# Reading a minibinder interface on an Mrr domain protein

The starting design is a 63-residue minibinder with two helices. Its target is a restriction endonuclease type IV Mrr domain-containing protein from Synchytrium. All structures and binding outcomes here are computed, and none has been tested by experiment.

Target sequence: MIRAASILRRQALNAIVEAPSRPLTNLEKGLELELATIQVFSQLGFHLRHVGGANDKGVDLRGTWNIQPPPSQPPHVNVIIQCKNEASSIGPKSIREFEGTLSKETGLTLGLFVSSRGLTKKSMQAIHASTLPIGFATLILNNSSSQTLLKELQFNHAAQRKVMPSNIVLAPRYIQASDGSWTRQVVIVAV

Starting design: NDEFDDLDLSFEEYLEIMREALSQMRNKYAEEIEGMSDDEQRELFREIVRELMRAEAEAQKKQ

Predicted complex (target, then binder):
Amino acid sequence: MIRAASILRRQALNAIVEAPSRPLTNLEKGLELELATIQVFSQLGFHLRHVGGANDKGVDLRGTWNIQPPPSQPPHVNVIIQCKNEASSIGPKSIREFEGTLSKETGLTLGLFVSSRGLTKKSMQAIHASTLPIGFATLILNNSSSQTLLKELQFNHAAQRKVMPSNIVLAPRYIQASDGSWTRQVVIVAV
Amino acid sequence: NDEFDDLDLSFEEYLEIMREALSQMRNKYAEEIEGMSDDEQRELFREIVRELMRAEAEAQKKQ
């Protein structure tokens, strides 16, 4: 009796997992990307927190980037991040809006624009033309697992000059997953 | 975040709170969310996070 009830609960749980749940709202999709960003970027030395008050419009995450090549002079860089989890590539209007938000920050602040679908050519041109330190990243969210892939992370010239320590590079690392496929992640390498 | 500066959370614990808050939105509040704007949904997320952090702060006092 007890074993039969346990089996029935597992079978009911499996049926729930296999049945499609309601579609995620746009806000829920955004929150998924925000949480994935916090987790992935912690492996690159970022310490990020979710922000969400009315005073933080245009900014989804705030924190610091604590690059740890000893003996580091300034220990950290302030960071603001905007995340977009949309079905299509991000156009340059969103980049100009983020640039405006970043321009209001005090001190040395890196802006990161994180997307799930990547940027258009015009968006990348807008980032590279900016005099503000801006980077962009593409994170691939997995539908059937919780693993997130950092596909791309790039910095414009201002970010490379003002934020990146001269002894650090970003490099790919390839890890074979348990199913035999390869995953790529970005790591920080001291040179 | 200023409200919980005294709360002793590791980064991993912070992430678990954030994940649990998102899970509650999807499961506990699924019907309510259908009538909310994006701003209202973000405020709900923030309130769930605050409740989870308050519960953790009380649990740490019982240690």

The binder's first helix lays F11, L15, M18, L22 and M25 along a target helix bearing L31, L35 and I38. Binder Y14 reaches a neighboring strand, lying against target R49 and hydrogen bonding to the backbone of H50. Binder R19 hydrogen bonds to target Q39, and binder R26 pairs with target E32.

On the second helix, binder D38, Q41 and R42 surround target L27, while binder F45 rests against target L31 and H50. Binder R42 also forms salt bridges with target E34 and D60.

Each round alters the working design, the best so far. Substitutions always refer to the binder.

## Round 1: M18N/I33L

With M18N/I33L, predicted binding is much weaker. Binder M18 lay against target L35, while binder I33 only grazed the target. The variant has no reliable pose to inspect. A short polar asparagine plausibly makes a poor partner for leucine, but the substitutions cannot be separated.

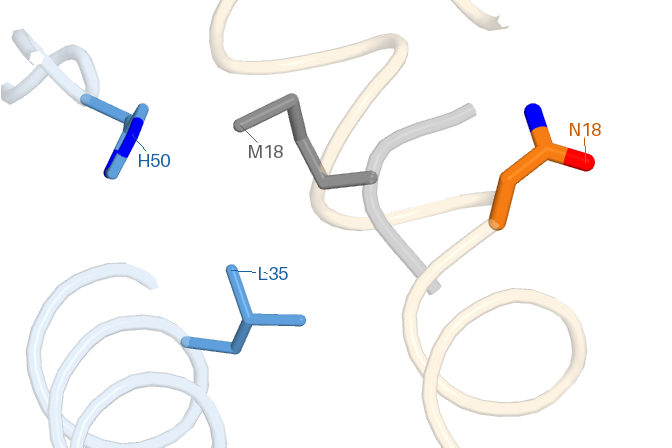
M18N near target L35 and H50, with the variant laid onto the earlier pose, the old side chain gray, the new one orange and target residues blue. These views use one predicted model apiece and draw its polar contacts as dashes; a bond that most other predictions lack is treated as absent in the text.

## Round 2: D38E/Q41N

D38E/Q41N is predicted to weaken binding greatly. Both original residues touched target L27, and binder Q41 hydrogen bonded to target T25. No dependable pose emerges. Each substitution keeps its functional group but changes its reach, suggesting that side-chain length matters here.

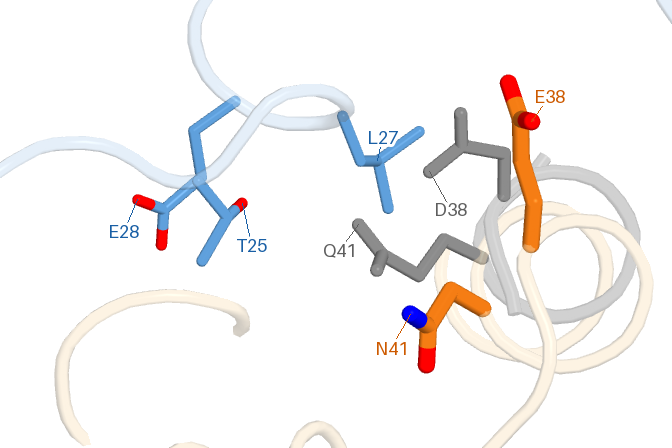
Q41N and D38E beside target T25, L27 and E28.

## Round 3: M18Y/D38T

Computed binding goes down sharply with M18Y/D38T. The substitutions replace the binder's contacts with target L35 and L27, and the model cannot place the variant with confidence. A rigid ring may fit less easily than flexible methionine, though the threonine could also be responsible.

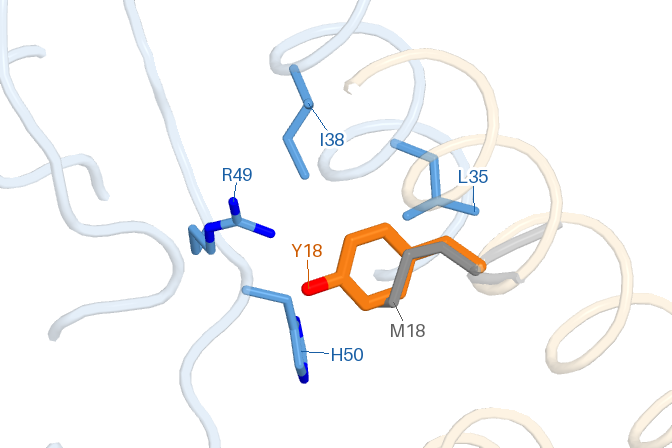
M18Y near target L35, I38, R49 and H50, with the variant laid onto the earlier pose.

## Round 4: N1L/Q41H

N1L/Q41H is predicted to be harmless, with no real gain, and is not kept. Binder H41 stays against target T25 and L27 and reaches E28, but loses the hydrogen bond to T25, which therefore seems dispensable. Binder L1 just brushes target H50, and binder R26 switches its salt bridge from target E32 to E28.

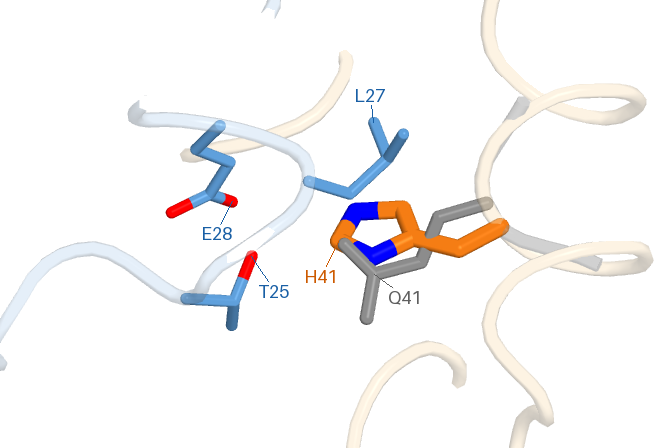
Q41H beside target T25, L27 and E28.

## Round 5: Y14F/Q41H

Predicted affinity decreases steeply for Y14F/Q41H. The variant has no trustworthy pose. Since Q41H was tolerated in round 4, suspicion falls on Y14F, which keeps the ring but removes the hydroxyl, the likely source of the hydrogen bond to the target's H50 backbone.

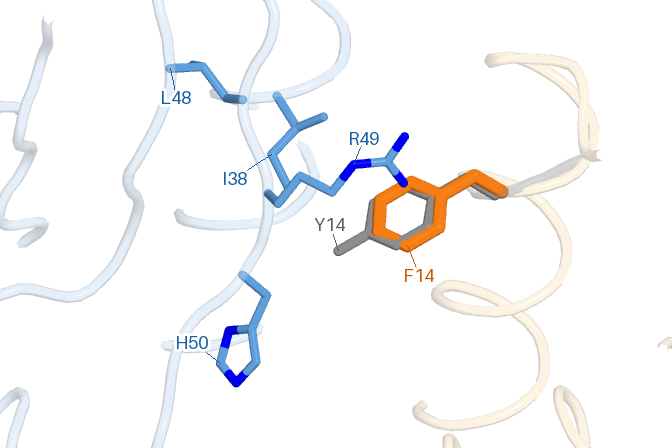
Y14F near target I38, L48, R49 and H50, with the variant laid onto the earlier pose.

## Round 6: E3D/A55E

With E3D/A55E, predicted binding is stronger, and this becomes the working design. Neither position, in the opening loop or the second helix, touches the target consistently before or after. Elsewhere, binder E16, E20 and L22 gain contacts with target Q11, N14 and E28, respectively, and binder R26 loses its salt bridge. Any benefit appears indirect.

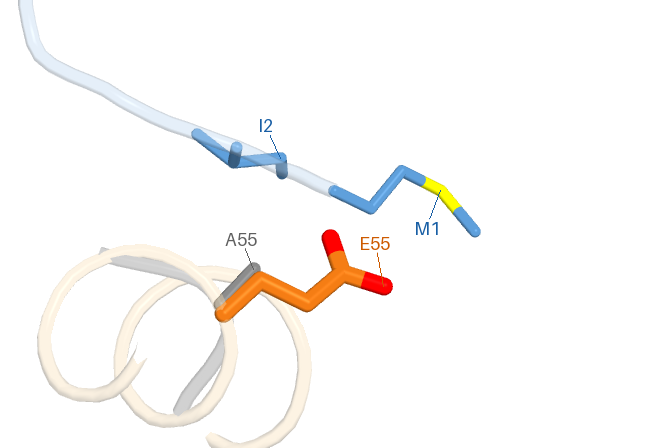
A55E near target M1 and I2, with the old binder laid onto the new pose.

## Round 7: E16D/L52R

E16D/L52R is predicted to be harmful. Binder E16 touched target I7 and hydrogen bonded to Q11, whereas the shorter aspartate reaches neither. Binder R52 gives up the leucine's faint contact with target R10, perhaps because like charges repel. The pose shifts, and the bond from binder E20 to target N14 disappears.

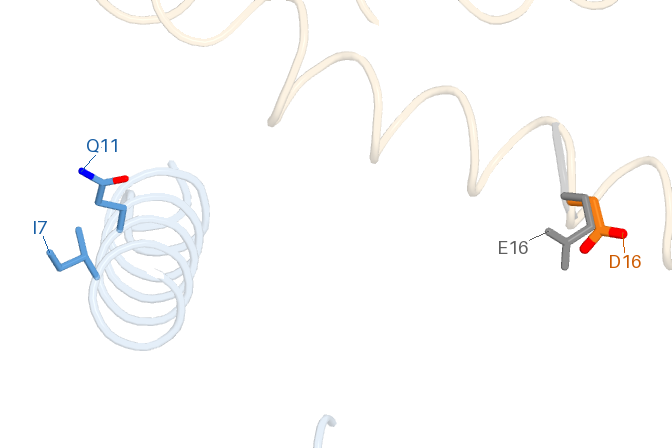
E16D with target I7 and Q11.

## Round 8: L15S/E55V

Computed binding goes far down with L15S/E55V. Binder L15 nestled against target I38 and Q39, but serine only skims L35 and I38, and the binder shifts. Position 55 has no steady contact either way. Lost hydrophobic bulk at 15 is the likelier cause, although E55V also replaces a residue from round 6.

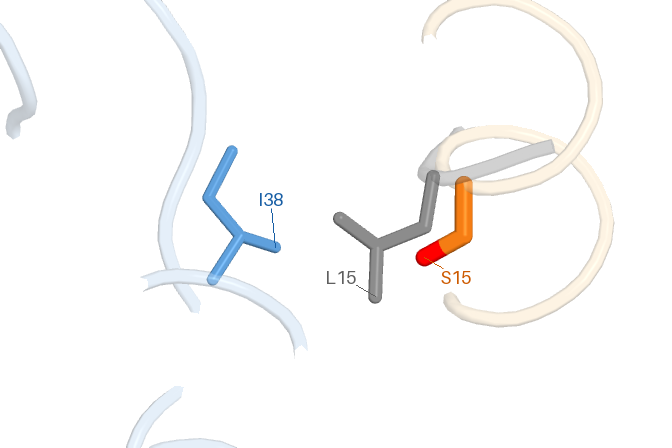
L15S beside target I38, with the old binder laid onto the new pose.

## Round 9: F45Y/E56R

Predicted affinity decreases with F45Y/E56R. Binder Y45 keeps the contacts with target L31 and H50 and adds a hydrogen bond to H50. Binder E56 lay against target R3, while R56 does not, as charge repulsion would suggest. The contacts gained in round 6 also vanish. An extra hydrogen bond does not guarantee a better interface.

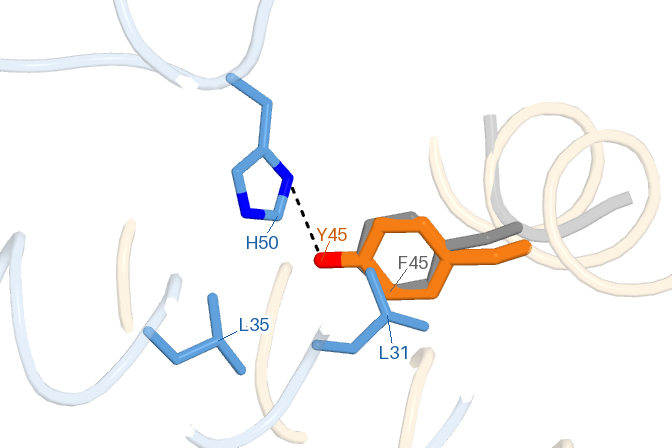
F45Y beside target L31, L35 and H50.

## Round 10: D5Y/E20Q

D5Y/E20Q is predicted to strengthen binding and is carried forward. Binder Q20 gives up the glutamate's contacts with target R10 and N14, and Y5 has no steady partner in this model. Meanwhile, binder D38 regains target L27, and binder R42 hydrogen bonds to the target's V51 backbone. The second helix may be better seated, but the contacts do not show why.

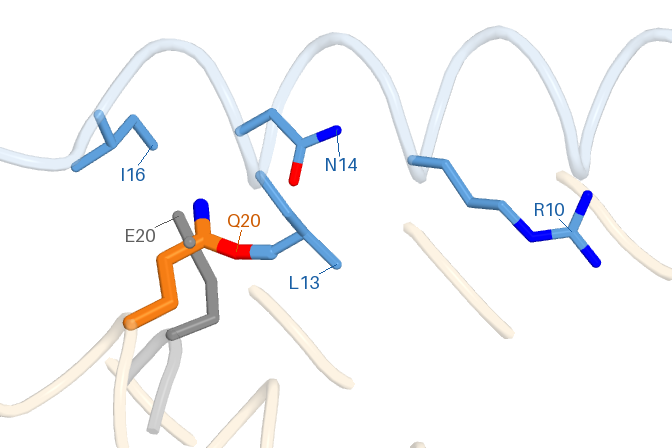
E20Q near target R10, L13, N14 and I16.

## Round 11: D6E/Y14Q

For D6E/Y14Q, predicted binding is weaker. Position 6 stays clear of the target. Binder Q14 keeps neither the tyrosine's contact with target R49 nor its bond to the H50 backbone. Together with round 5, this suggests that the site favors a ring and a hydroxyl together.

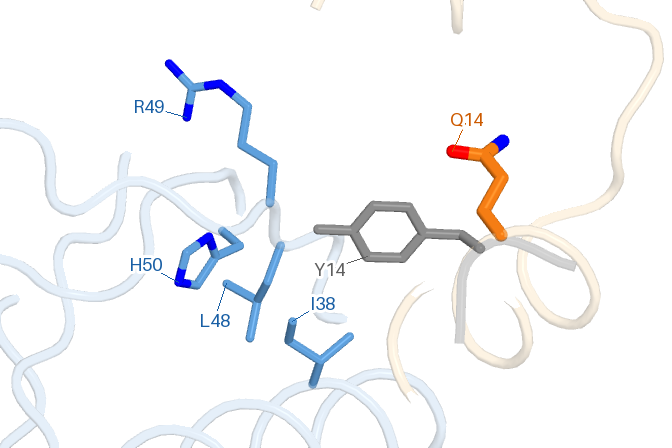
Y14Q near target I38, L48, R49 and H50.

## Round 12: N27H/Q41Y

N27H/Q41Y is predicted to be very harmful. Binder Y41 leaves target T25 and lies across L27, E28 and L31, while binder H27 trades contact with target E18 for glancing ones nearby. The pose shifts, and binder R42 loses its links to target V51 and D60. Tyrosine may be too large for a site that accepted histidine.

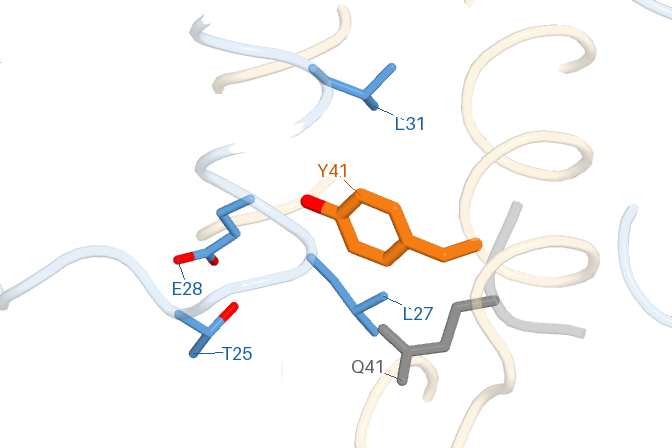
Q41Y beside target T25, L27, E28 and L31.

## Round 13: M18Y/R42F

Predicted affinity decreases greatly with M18Y/R42F. Binder Y18 adds hydrogen bonds to target E34 and the L31 backbone, but the pose moves. Binder F42 stays against target L27 and H50 without the arginine's salt bridges to target E34 and D60. Both variants containing M18Y fare badly, hinting at crowding, though neither isolates it.

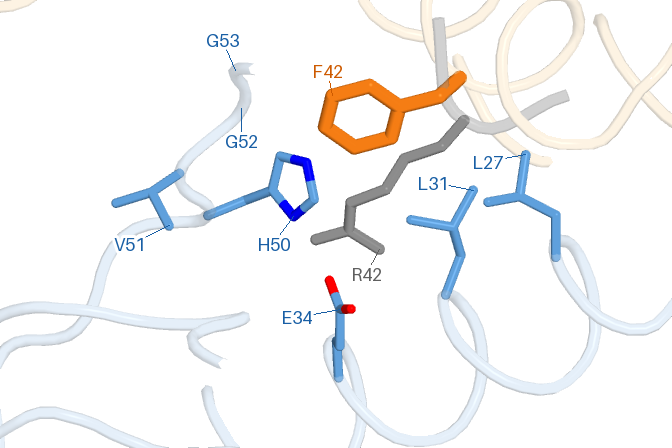
R42F among target L27, L31, E34, H50, V51, G52 and G53.

## Round 14: F11I/M25R

F11I/M25R is predicted to weaken binding severely. Binder F11 covered target I38 and S42, and binder M25 lightly touched a patch including target R22, L27 and L31. The variant's placement is uncertain. Isoleucine may cover too little surface, or arginine may be unwelcome beside leucines and another positive charge.

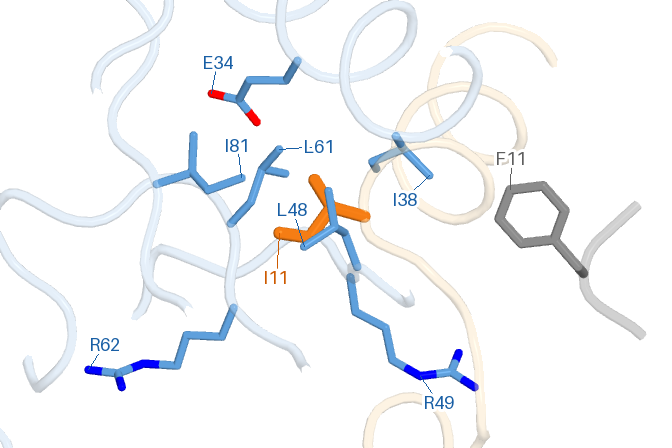
F11I near target E34, I38, L48, R49, L61, R62 and I81, with the variant laid onto the earlier pose.

## Round 15: A30E/F45H

Computed binding goes down with A30E/F45H. Binder E30 turns a faint contact with target R22 into a salt bridge. However, binder H45 keeps only target L31, losing H50, and the pose shifts. As in round 9, a more polar ring at 45 accompanies a setback, so this site may prefer phenylalanine.

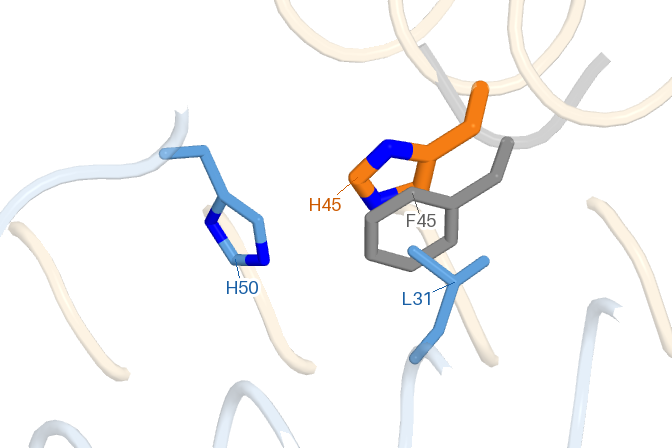
F45H beside target L31 and H50.

## Round 16: N27F/R42S

With N27F/R42S, predicted binding is essentially unchanged, and the working design stays. Binder S42 loses the salt bridges to target E34 and D60, and the pose shifts. Binder F27 meets target A19 instead of E18. Either the phenylalanine compensates or those bridges matter less than they appear to, so their loss alone is a doubtful explanation for round 13.

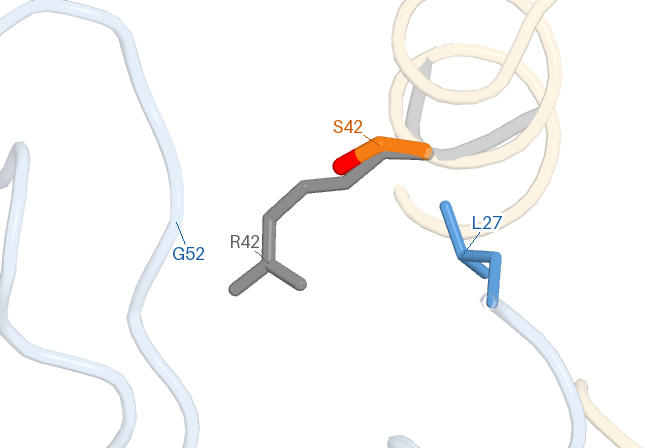
R42S near target L27 and G52, with the old binder laid onto the new pose.

## Round 17: N27Q/I33V

Predicted affinity increases with N27Q/I33V, which becomes the working design. Binder Q27 releases target E18, while V33 settles against target R22, which isoleucine only grazed. Binder L22 trades target L35 for E28, and binder R26 forms a salt bridge with E28, despite nearing the positive R22. The smaller valine may allow a closer fit, though its share is unknown.

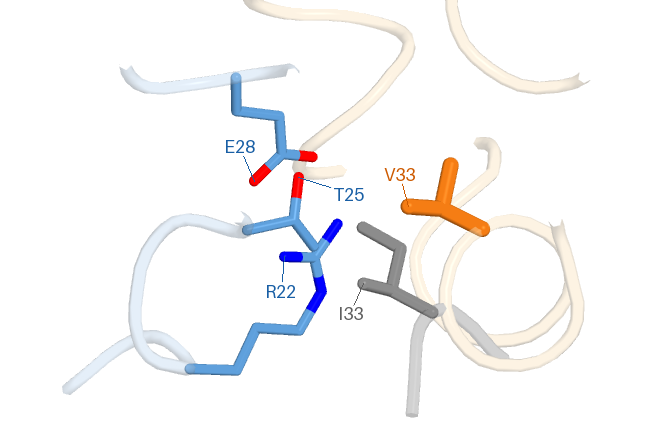
I33V beside target R22, T25 and E28.

## Round 18: R26Y/A30I

For R26Y/A30I, predicted binding is far weaker. Binder R26 tied together target L24, E28 and the R22 backbone. Binder Y26 instead hydrogen bonds to target T25, and both new residues touch target M1 in a different pose. Losing the arginine's anchoring, adding bulk at 30, or both may displace the binder.

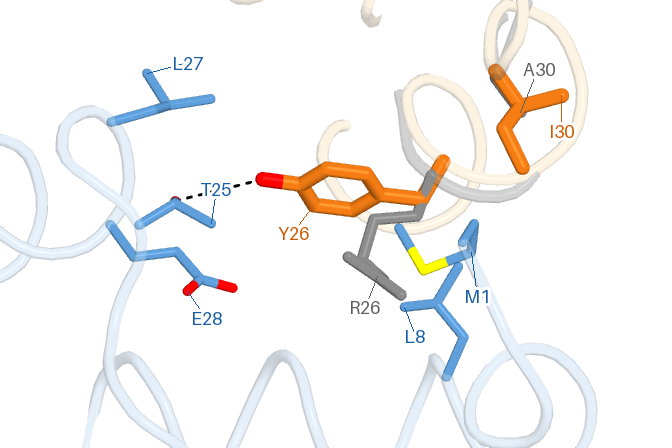
R26Y and A30I near target M1, L8, T25, L27 and E28, with the old binder laid onto the new pose.

## The final design

The best design comes from round 17 and carries E3D/D5Y/E20Q/N27Q/I33V/A55E.

Final sequence: NDDFYDLDLSFEEYLEIMRQALSQMRQKYAEEVEGMSDDEQRELFREIVRELMREEAEAQKKQ

Its predicted binding is much stronger than the starting design's, and its interface is modelled with confidence. Binder Y5 now lies against target R49, and binder V33 and E34 against target R22. All the retained substitutions lie outside the original main contacts.

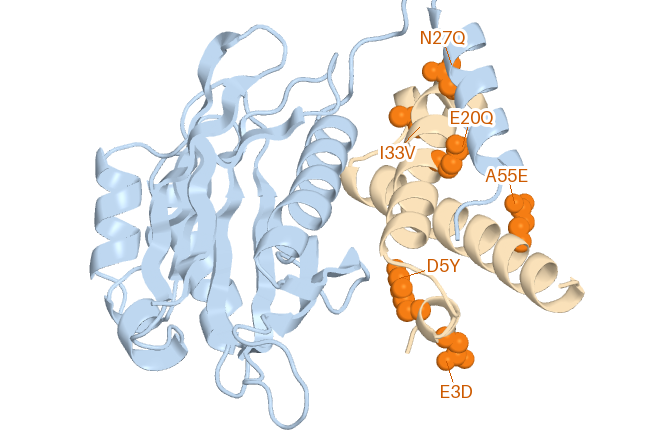
The final complex, with the target pale blue, the binder pale orange and side chains that differ from the start as orange spheres.

## What this target wants

Substitutions came in pairs, so preferences at single positions are inferences. The predictions favor a hydrophobic binder face of F11, L15, M18 and L22 along target L31, L35 and I38, with binder F45 against target L31 and H50. They favor tyrosine at binder position 14 for the target's strand, and arginine at 26 for target E28 and the R22 backbone.

Around target L27, they favor aspartate at binder position 38 and glutamine at 41, where histidine is also tolerated. Binder R42 suits the acidic target E34 and D60, though it may be replaceable. Valine at binder position 33 fits against target R22.

The predictions argue against small polar residues on the hydrophobic face, tyrosine at binder positions 18 or 41, and polar rings at 45. A new hydrogen bond or salt bridge is no assurance of progress. The favored designs preserve the central packing and adjust its edges.